User: How can a small helical binder suit a site where arginines and histidines crowd beside acidic residues and a nonpolar patch? The target is a histidine phosphatase family protein from an unclassified Pseudactinotalea.

Target sequence: MATLLLLRHAKAEPGSGPDERRPLSGTGRDQAGRVAEHLRNRRPDVVLCSAAVRTQQTWQRLAYGLADHGIEVAGIEVVVLESLYRASPRAVLAAVSEYGGDAGVVLVVGHEPIMSMTAAALAGPGSREAGTHVVAAGLSTASLAVIEVDSPWHEVDSGHARLVEVLHTPA

Starting 76-residue minibinder: STIRRALDLIERIAKVAIGEQTLRRMAERFLKRADDDDDEEELRDELRHLAHYLAENYDNPEIRELAREIEEIVEQ

Here is the predicted structure of the unmutated complex.
Amino acid sequence: MATLLLLRHAKAEPGSGPDERRPLSGTGRDQAGRVAEHLRNRRPDVVLCSAAVRTQQTWQRLAYGLADHGIEVAGIEVVVLESLYRASPRAVLAAVSEYGGDAGVVLVVGHEPIMSMTAAALAGPGSREAGTHVVAAGLSTASLAVIEVDSPWHEVDSGHARLVEVLHTPA
Amino acid sequence: STIRRALDLIERIAKVAIGEQTLRRMAERFLKRADDDDDEEELRDELRHLAHYLAENYDNPEIRELAREIEEIVEQ
């Protein structure tokens, strides 16, 4: 049994240049750090970020937060993927299948609406109603869908995981 | 406003998406959030990725054209 975490990046600056380069705002950097509070018992083994600067910065600040909680962040494998920027739920599942390996916890840092769509697609029997309601409404910045997976990562598929909860990190 | 123009296109997508229940729900969800006075930059960010997804993942030519129009609006 393993855990998939689907995280929407934290609040970003308004952009005037290429969207992929748009960074987190100051509020967003603080917000991203506080996501660590949700992951104290869910240290990721593998992190998959979209190619956007704001998703990578979200992970970076989250990692600083984990270190502040005494959780070792050295050795966490981080992969940056273009396929997660112009994504689909299928692209997310493909990335998790390719990079999940034997990880106990995989974290994906991506964008709306793709994170909530992926959570909804994975949710099968045993999913918690409170979580599915939130996912149907969409994820706010720095919100995290927690999904339990009973299969190996290369077998993860729609309708065969359990959406356990959505955790919020207000700005 | 540019965001209002994009929302009008989302309303049209919801109407065209008969038989595409997931797309209809997604469009209606987005319209509700926009009506609740969300942060304009967060709405623009979500619209960008929604438009990318619709343009690349649907065969319906009307949905694809509307998605391209939304893309042009959010890039302004």

Advisor: It has to balance charge pairing against the cost of taking polar groups out of water. All structures and outcomes here are computational predictions about the interface, not measurements. Each design makes swaps in the current lead, initially the starting binder, and is compared with it.

User: What happens with p.Glu41Tyr, p.Arg48Leu, p.Leu50Val and p.His52Arg?

Advisor: Computed binding goes down sharply. On the binder's third helix, Leu48 cannot keep the salt bridge to target Asp19, while Arg52 replaces a hydrogen bond to target Arg86 with likely repulsion. Tyr41 and Val50 retain their packing partners.

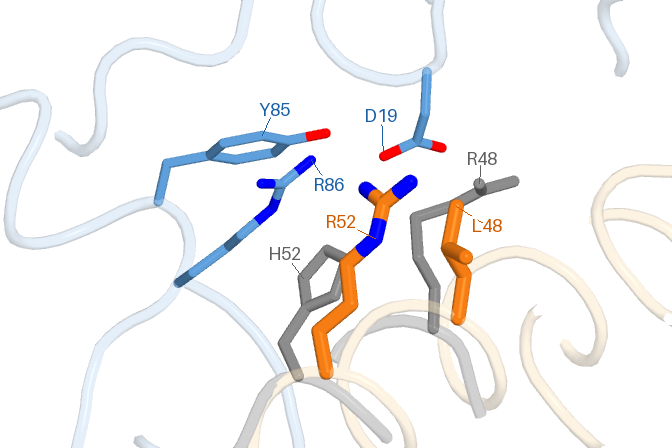
Swaps p.His52Arg and p.Arg48Leu, old side chains gray and new orange, with target Asp19, Tyr85 and Arg86 in blue. Dashes in these pictures mark polar contacts in a single prediction; the description keeps to bonds found in a majority of the models.

User: And p.Asp45Val with p.Arg48Leu?

Advisor: This is predicted to be strongly deleterious. Binder Asp45 hydrogen-bonds to target His9 and pairs with target Arg22 and Arg54; uncharged valine only rests against target Asp19. Leu48 has no stable partner.

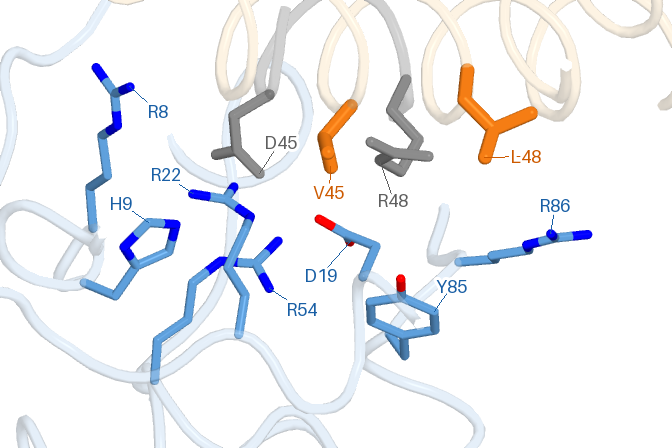
Swaps p.Asp45Val and p.Arg48Leu with target His9, Asp19, Arg22 and Arg54.

User: What about p.Glu42Met and p.Asp45Asn?

Advisor: They bring a large predicted loss. Both remove carboxylates that pair with target arginines, suggesting that charge matters here, but the modelled placement is too uncertain to describe new contacts.

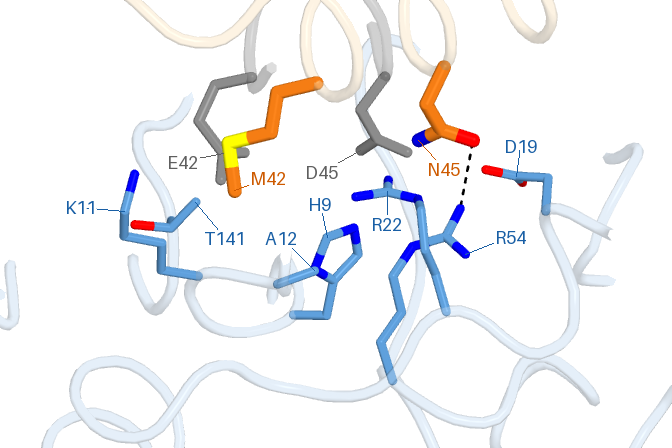
Swaps p.Asp45Asn and p.Glu42Met with target His9, Arg22, Arg54 and Thr141.

User: How do p.Arg48Met and p.His49Asn fare?

Advisor: The design is predicted to bind more weakly. Binder His49 hydrogen-bonds to the target's Arg54, His111 and Tyr85 backbone; the smaller asparagine bonds only to the target's Glu112 backbone. Met48 also loses hold of target Asp19.

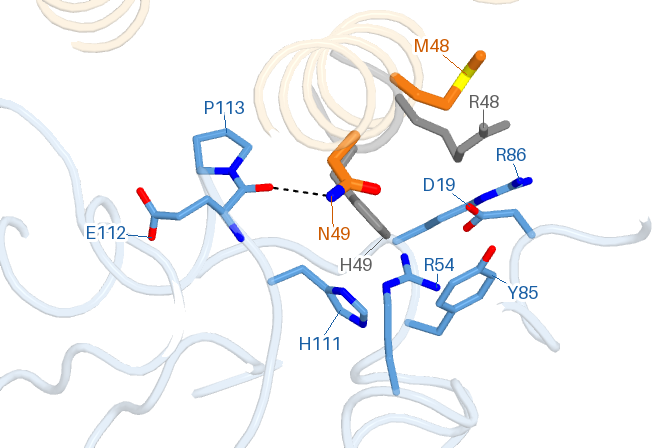
Swaps p.His49Asn and p.Arg48Met with target Asp19, Arg54, His111 and Glu112.

User: And p.Asp45Gln with p.Arg48Lys?

Advisor: Computed binding drops steeply. Neutral Gln45 gives up both arginine salt bridges, and Lys48, though still positive, makes no lasting contact. New bonds from binder Glu42 to target His9 and Arg22 apparently cannot compensate.

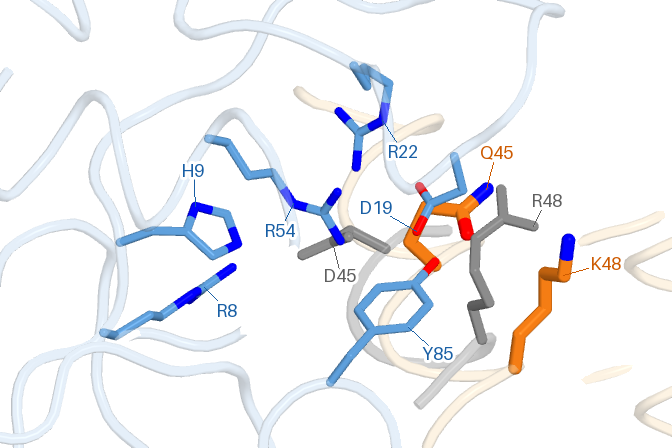
Swaps p.Asp45Gln and p.Arg48Lys with target His9, Asp19, Arg22 and Arg54.

User: What of p.Glu41Asp, p.Asp45Gln, p.Glu46Leu and p.Arg48Phe?

Advisor: Together they are predicted to be highly damaging. Removing the charges at binder positions 45 and 48 is a plausible cause, although the new complex cannot be modelled reliably.

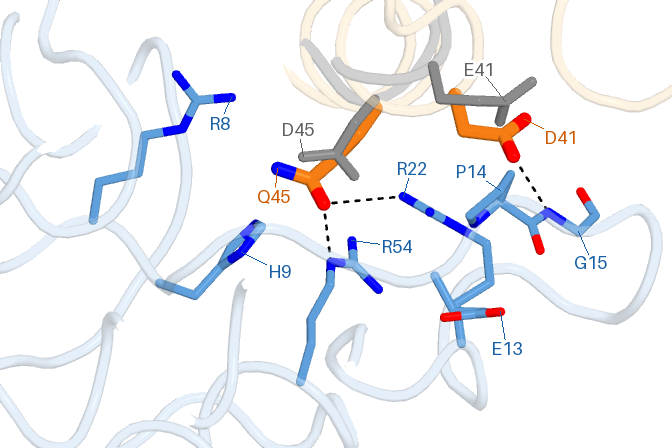
Swaps p.Asp45Gln and p.Glu41Asp with target Pro14, Arg22 and Arg54.

User: How about p.Met26Ile, p.Asp39Glu, p.Arg48Trp and p.Glu56Leu?

Advisor: The predicted loss is large. Binder positions 39, 48 and 56 lose their respective salt bridges to target Lys11, Asp19 and Arg86. Trp48 lies against target Tyr85 instead, and Ile26 keeps target Met117 but loses target Pro113.

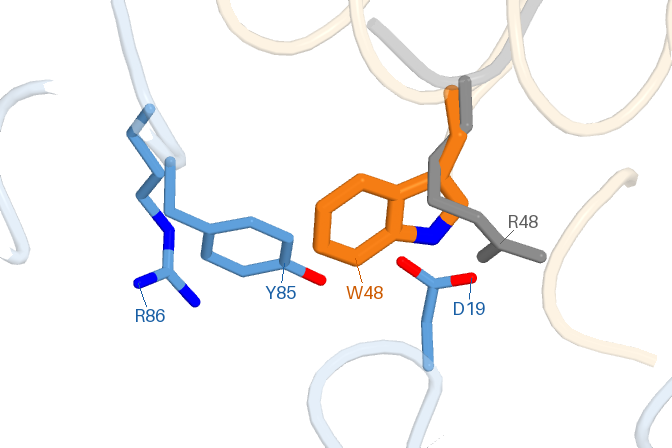
Swap p.Arg48Trp with target Asp19, Tyr85 and Arg86.

User: And p.Phe30Tyr with p.His52Phe?

Advisor: Computed binding goes up, making this the current lead. Phe52 trades a hydrogen bond to target Arg86 for packing across target Tyr85 and Arg86, whose flat groups may suit an aromatic ring. Tyr30, on the second helix, only grazes target Pro113, but neither swap is tested alone.

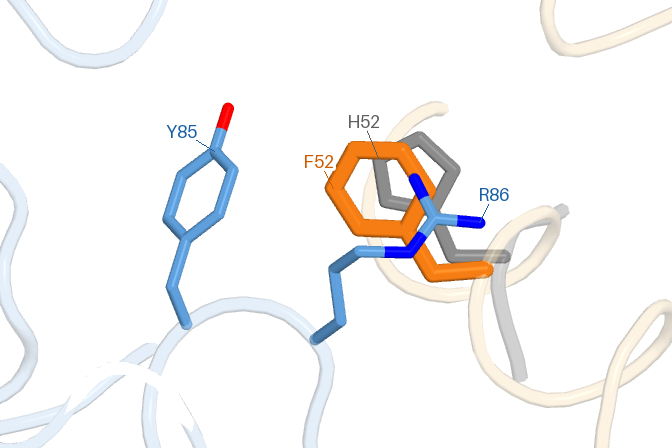
Swap p.His52Phe with target Tyr85 and Arg86.

User: What do p.Leu31Ala and p.Glu56Asp do?

Advisor: They are predicted to be beneficial, and both join the current lead. The shorter Asp56 keeps the salt bridge to target Arg86, position 31 has no stable target contact either way, and binder Asp39 loses target Lys11. These contacts leave the gain unexplained.

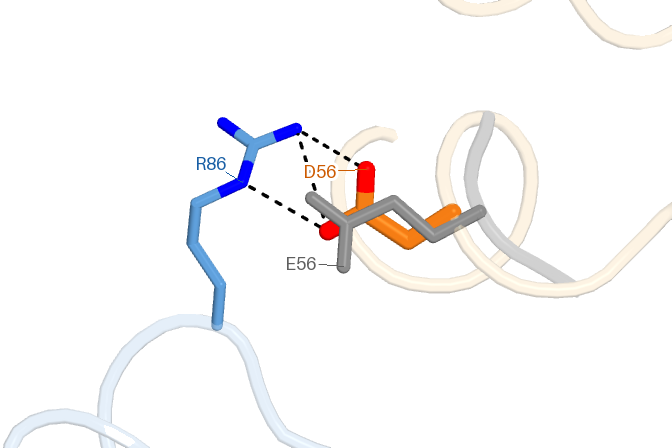
Swap p.Glu56Asp with target Arg86.

User: And p.Arg29His with p.Glu41Asp?

Advisor: This pair is predicted to be deleterious. His29 still touches target Ala137 but lacks arginine's hydrogen bonds to the target backbone at Ala136 and Ala137. Asp41 loses a salt bridge to target Arg22. Both may lack the reach for those bonds.

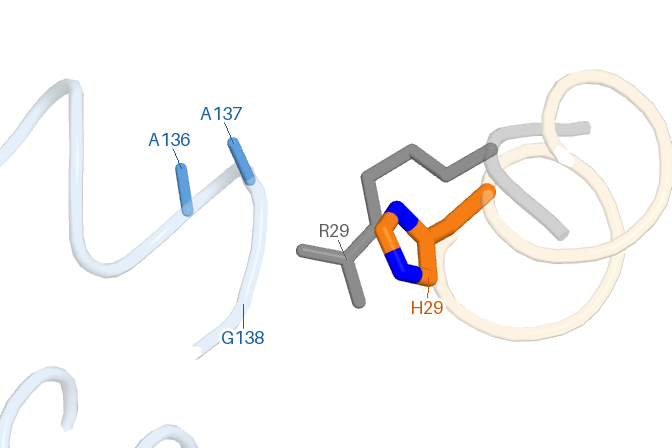
Swap p.Arg29His with target Ala136, Ala137 and Gly138, the old binder superimposed on the new pose.

User: What about p.Met26Trp and p.His49Tyr?

Advisor: The design is predicted to bind far more weakly. Trp26 keeps methionine's partners, and Tyr49 keeps histidine's contacts except the hydrogen bond to the target's Tyr85 backbone. Bulkier rings may fit poorly, but the contacts hardly explain so large a drop.

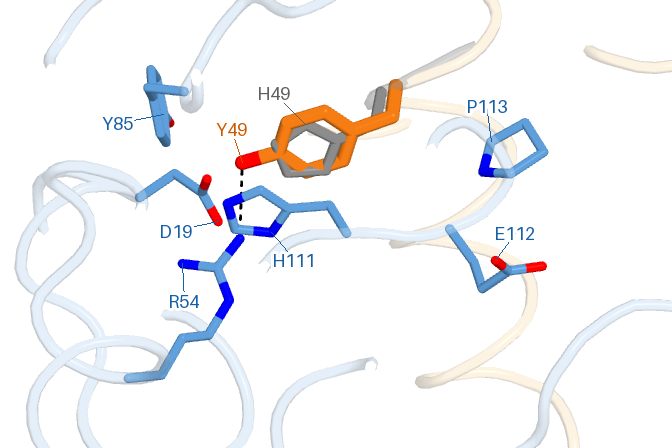
Swap p.His49Tyr with target Arg54, Tyr85 and His111.

User: How do p.Glu41Asp and p.Glu46Gln fare?

Advisor: Computed binding goes down. Packing persists, but Asp41 loses the salt bridge to target Arg22 and neutral Gln46 the one to target Arg8, which pairs with other binder acids instead.

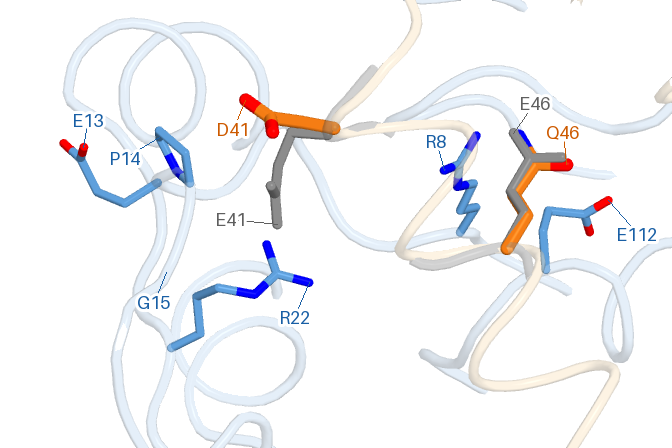
Swaps p.Glu46Gln and p.Glu41Asp with target Arg8, Pro14, Arg22 and Glu112.

User: And p.Glu46Asn, p.Leu50Gly, p.Phe52Ile and p.Ala55Arg?

Advisor: The result is a predicted loss. Asn46 lets go of target Arg8, Gly50 scarcely reaches target Pro113, and Ile52 loses target Tyr85. Arg55 also brings positive charge near target Arg86, so thinner packing and repulsion may both contribute.

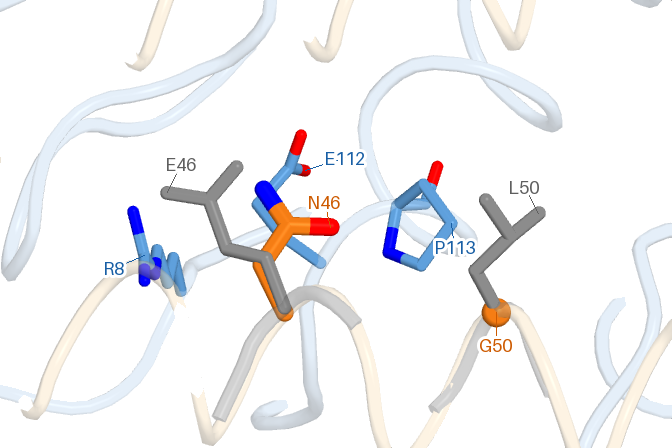
Swaps p.Glu46Asn and p.Leu50Gly with target Arg8, Glu112 and Pro113.

User: What happens with p.Glu42Arg and p.Asn57Phe?

Advisor: They are predicted to be damaging. Arg42 loses the salt bridge to target Lys11 and sits near positive target Arg8. That probably outweighs Phe57's fuller contact with target Ala87 and Ser88.

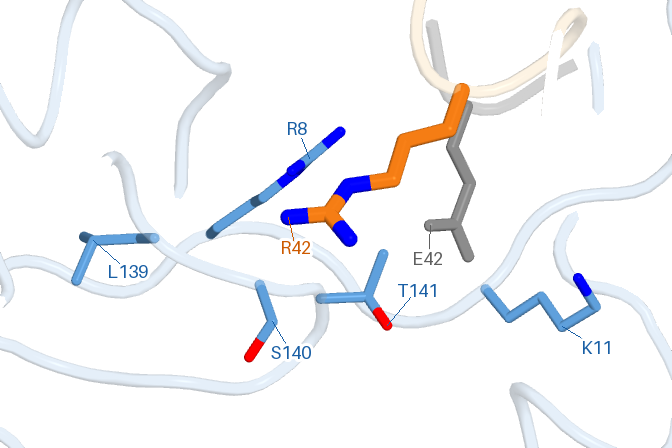
Swap p.Glu42Arg with target Arg8, Lys11 and Thr141.

User: And p.Asp45Tyr with p.Glu46Phe?

Advisor: Computed binding falls sharply. The rings rest on target Arg22 and Pro113, respectively, apparently a poor exchange for salt bridges to target Arg8, Arg22 and Arg54.

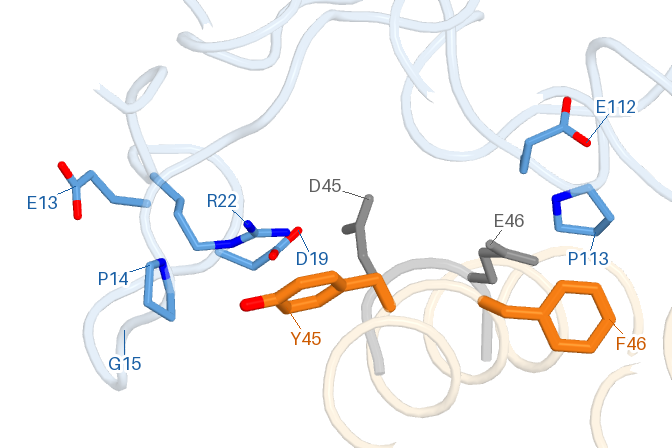
Swaps p.Asp45Tyr and p.Glu46Phe with target Arg22, Glu112 and Pro113.

User: What of p.Arg25Lys and p.Glu42Tyr?

Advisor: This design is predicted to bind more weakly. Tyr42 touches target Lys11 without pairing with its charge, and binder Glu41 loses its bridge to target Arg22. Neither residue at binder position 25 engages the target steadily.

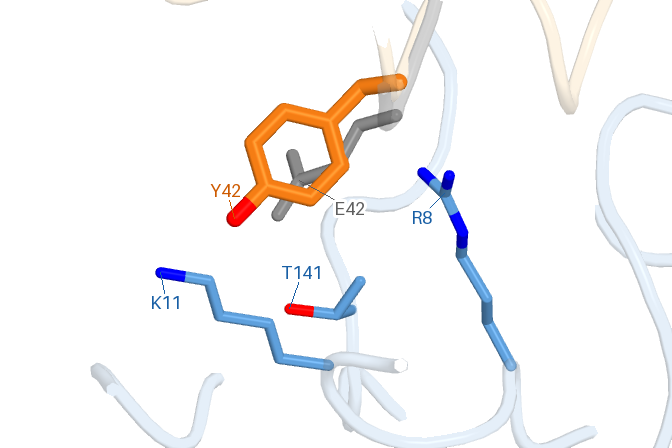
Swap p.Glu42Tyr with target Arg8, Lys11 and Thr141.

User: How about p.Glu41Asp, p.Glu42Asp, p.Leu50Phe and p.Ala55Ile?

Advisor: The set is predicted to be advantageous and becomes the current lead. Asp42 keeps the bridge to target Lys11 and adds a hydrogen bond from its own backbone to target Arg8. Phe50 offers target Pro113 a broader nonpolar face, and binder Arg29 gains bonds to target Glu112, Ser116 and Val135. Asp41 again loses target Arg22, while Ile55, like alanine, only brushes target Arg86. No single swap can take the credit.

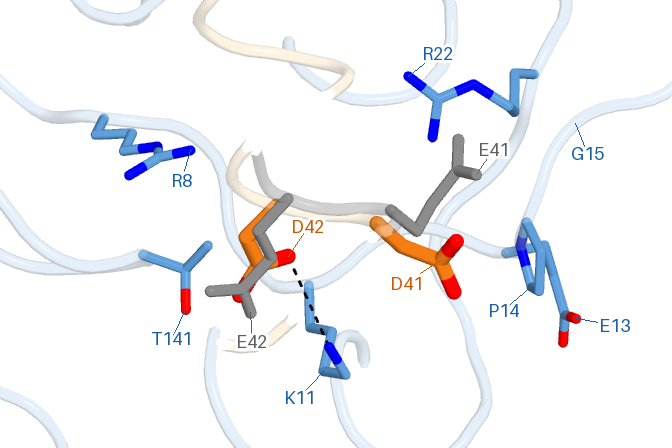
Swaps p.Glu42Asp and p.Glu41Asp with target Arg8, Lys11, Pro14 and Arg22.

User: And p.Arg25Ala with p.Met26Val?

Advisor: These are predicted to be neutral, so the current lead stands. Ala25 has no steady contact to replace, and the smaller Val26 still meets target Pro113 and Met117.

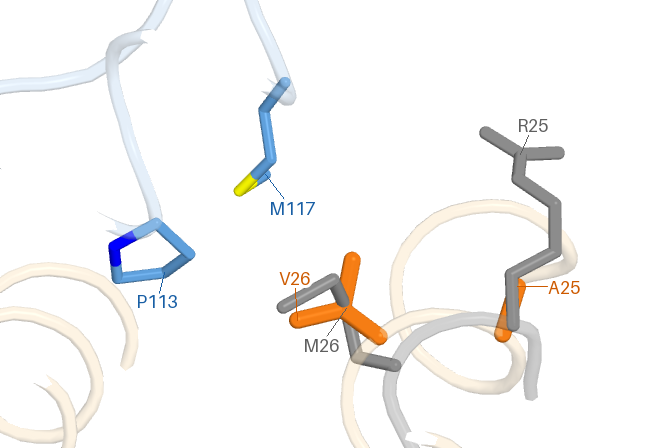
Swaps p.Met26Val and p.Arg25Ala with target Pro113 and Met117.

User: Which design is best overall?

Advisor: The current lead, which is predicted to bind far more tightly than the start, with a confidently modelled interface. It carries p.Phe30Tyr, p.Leu31Ala, p.Glu41Asp, p.Glu42Asp, p.Leu50Phe, p.His52Phe, p.Ala55Ile and p.Glu56Asp.

Its sequence: STIRRALDLIERIAKVAIGEQTLRRMAERYAKRADDDDDEDDLRDELRHFAFYLIDNYDNPEIRELAREIEEIVEQ

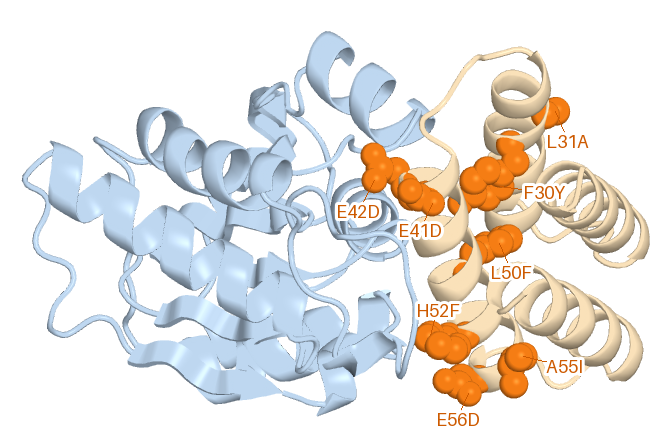
The whole final complex, target pale blue and binder pale orange, with side chains that differ from the start as orange spheres.

User: What does this target want from a binder?

Advisor: The predictions favor acids facing its basic cluster: binder Asp45 against target Arg22 and Arg54, a carboxylate at position 42 near target Lys11, and glutamate at 46. They also favor keeping binder Arg48 for target Asp19, His49 for its hydrogen-bond network, and Arg29 for its reach to the target backbone.

Around that polar core, they favor nonpolar side chains at binder positions 26 and 50 against target Pro113, with Phe52 and an acid at 56 beside target Arg86. Binder Tyr53 covers target Pro89, Ile114 and Met117, though it is never varied.

They argue against neutralizing the central acids, replacing Arg48 or His49, and placing arginine near target Arg8 or Arg86. Because every design combines swaps, each preference remains an inference.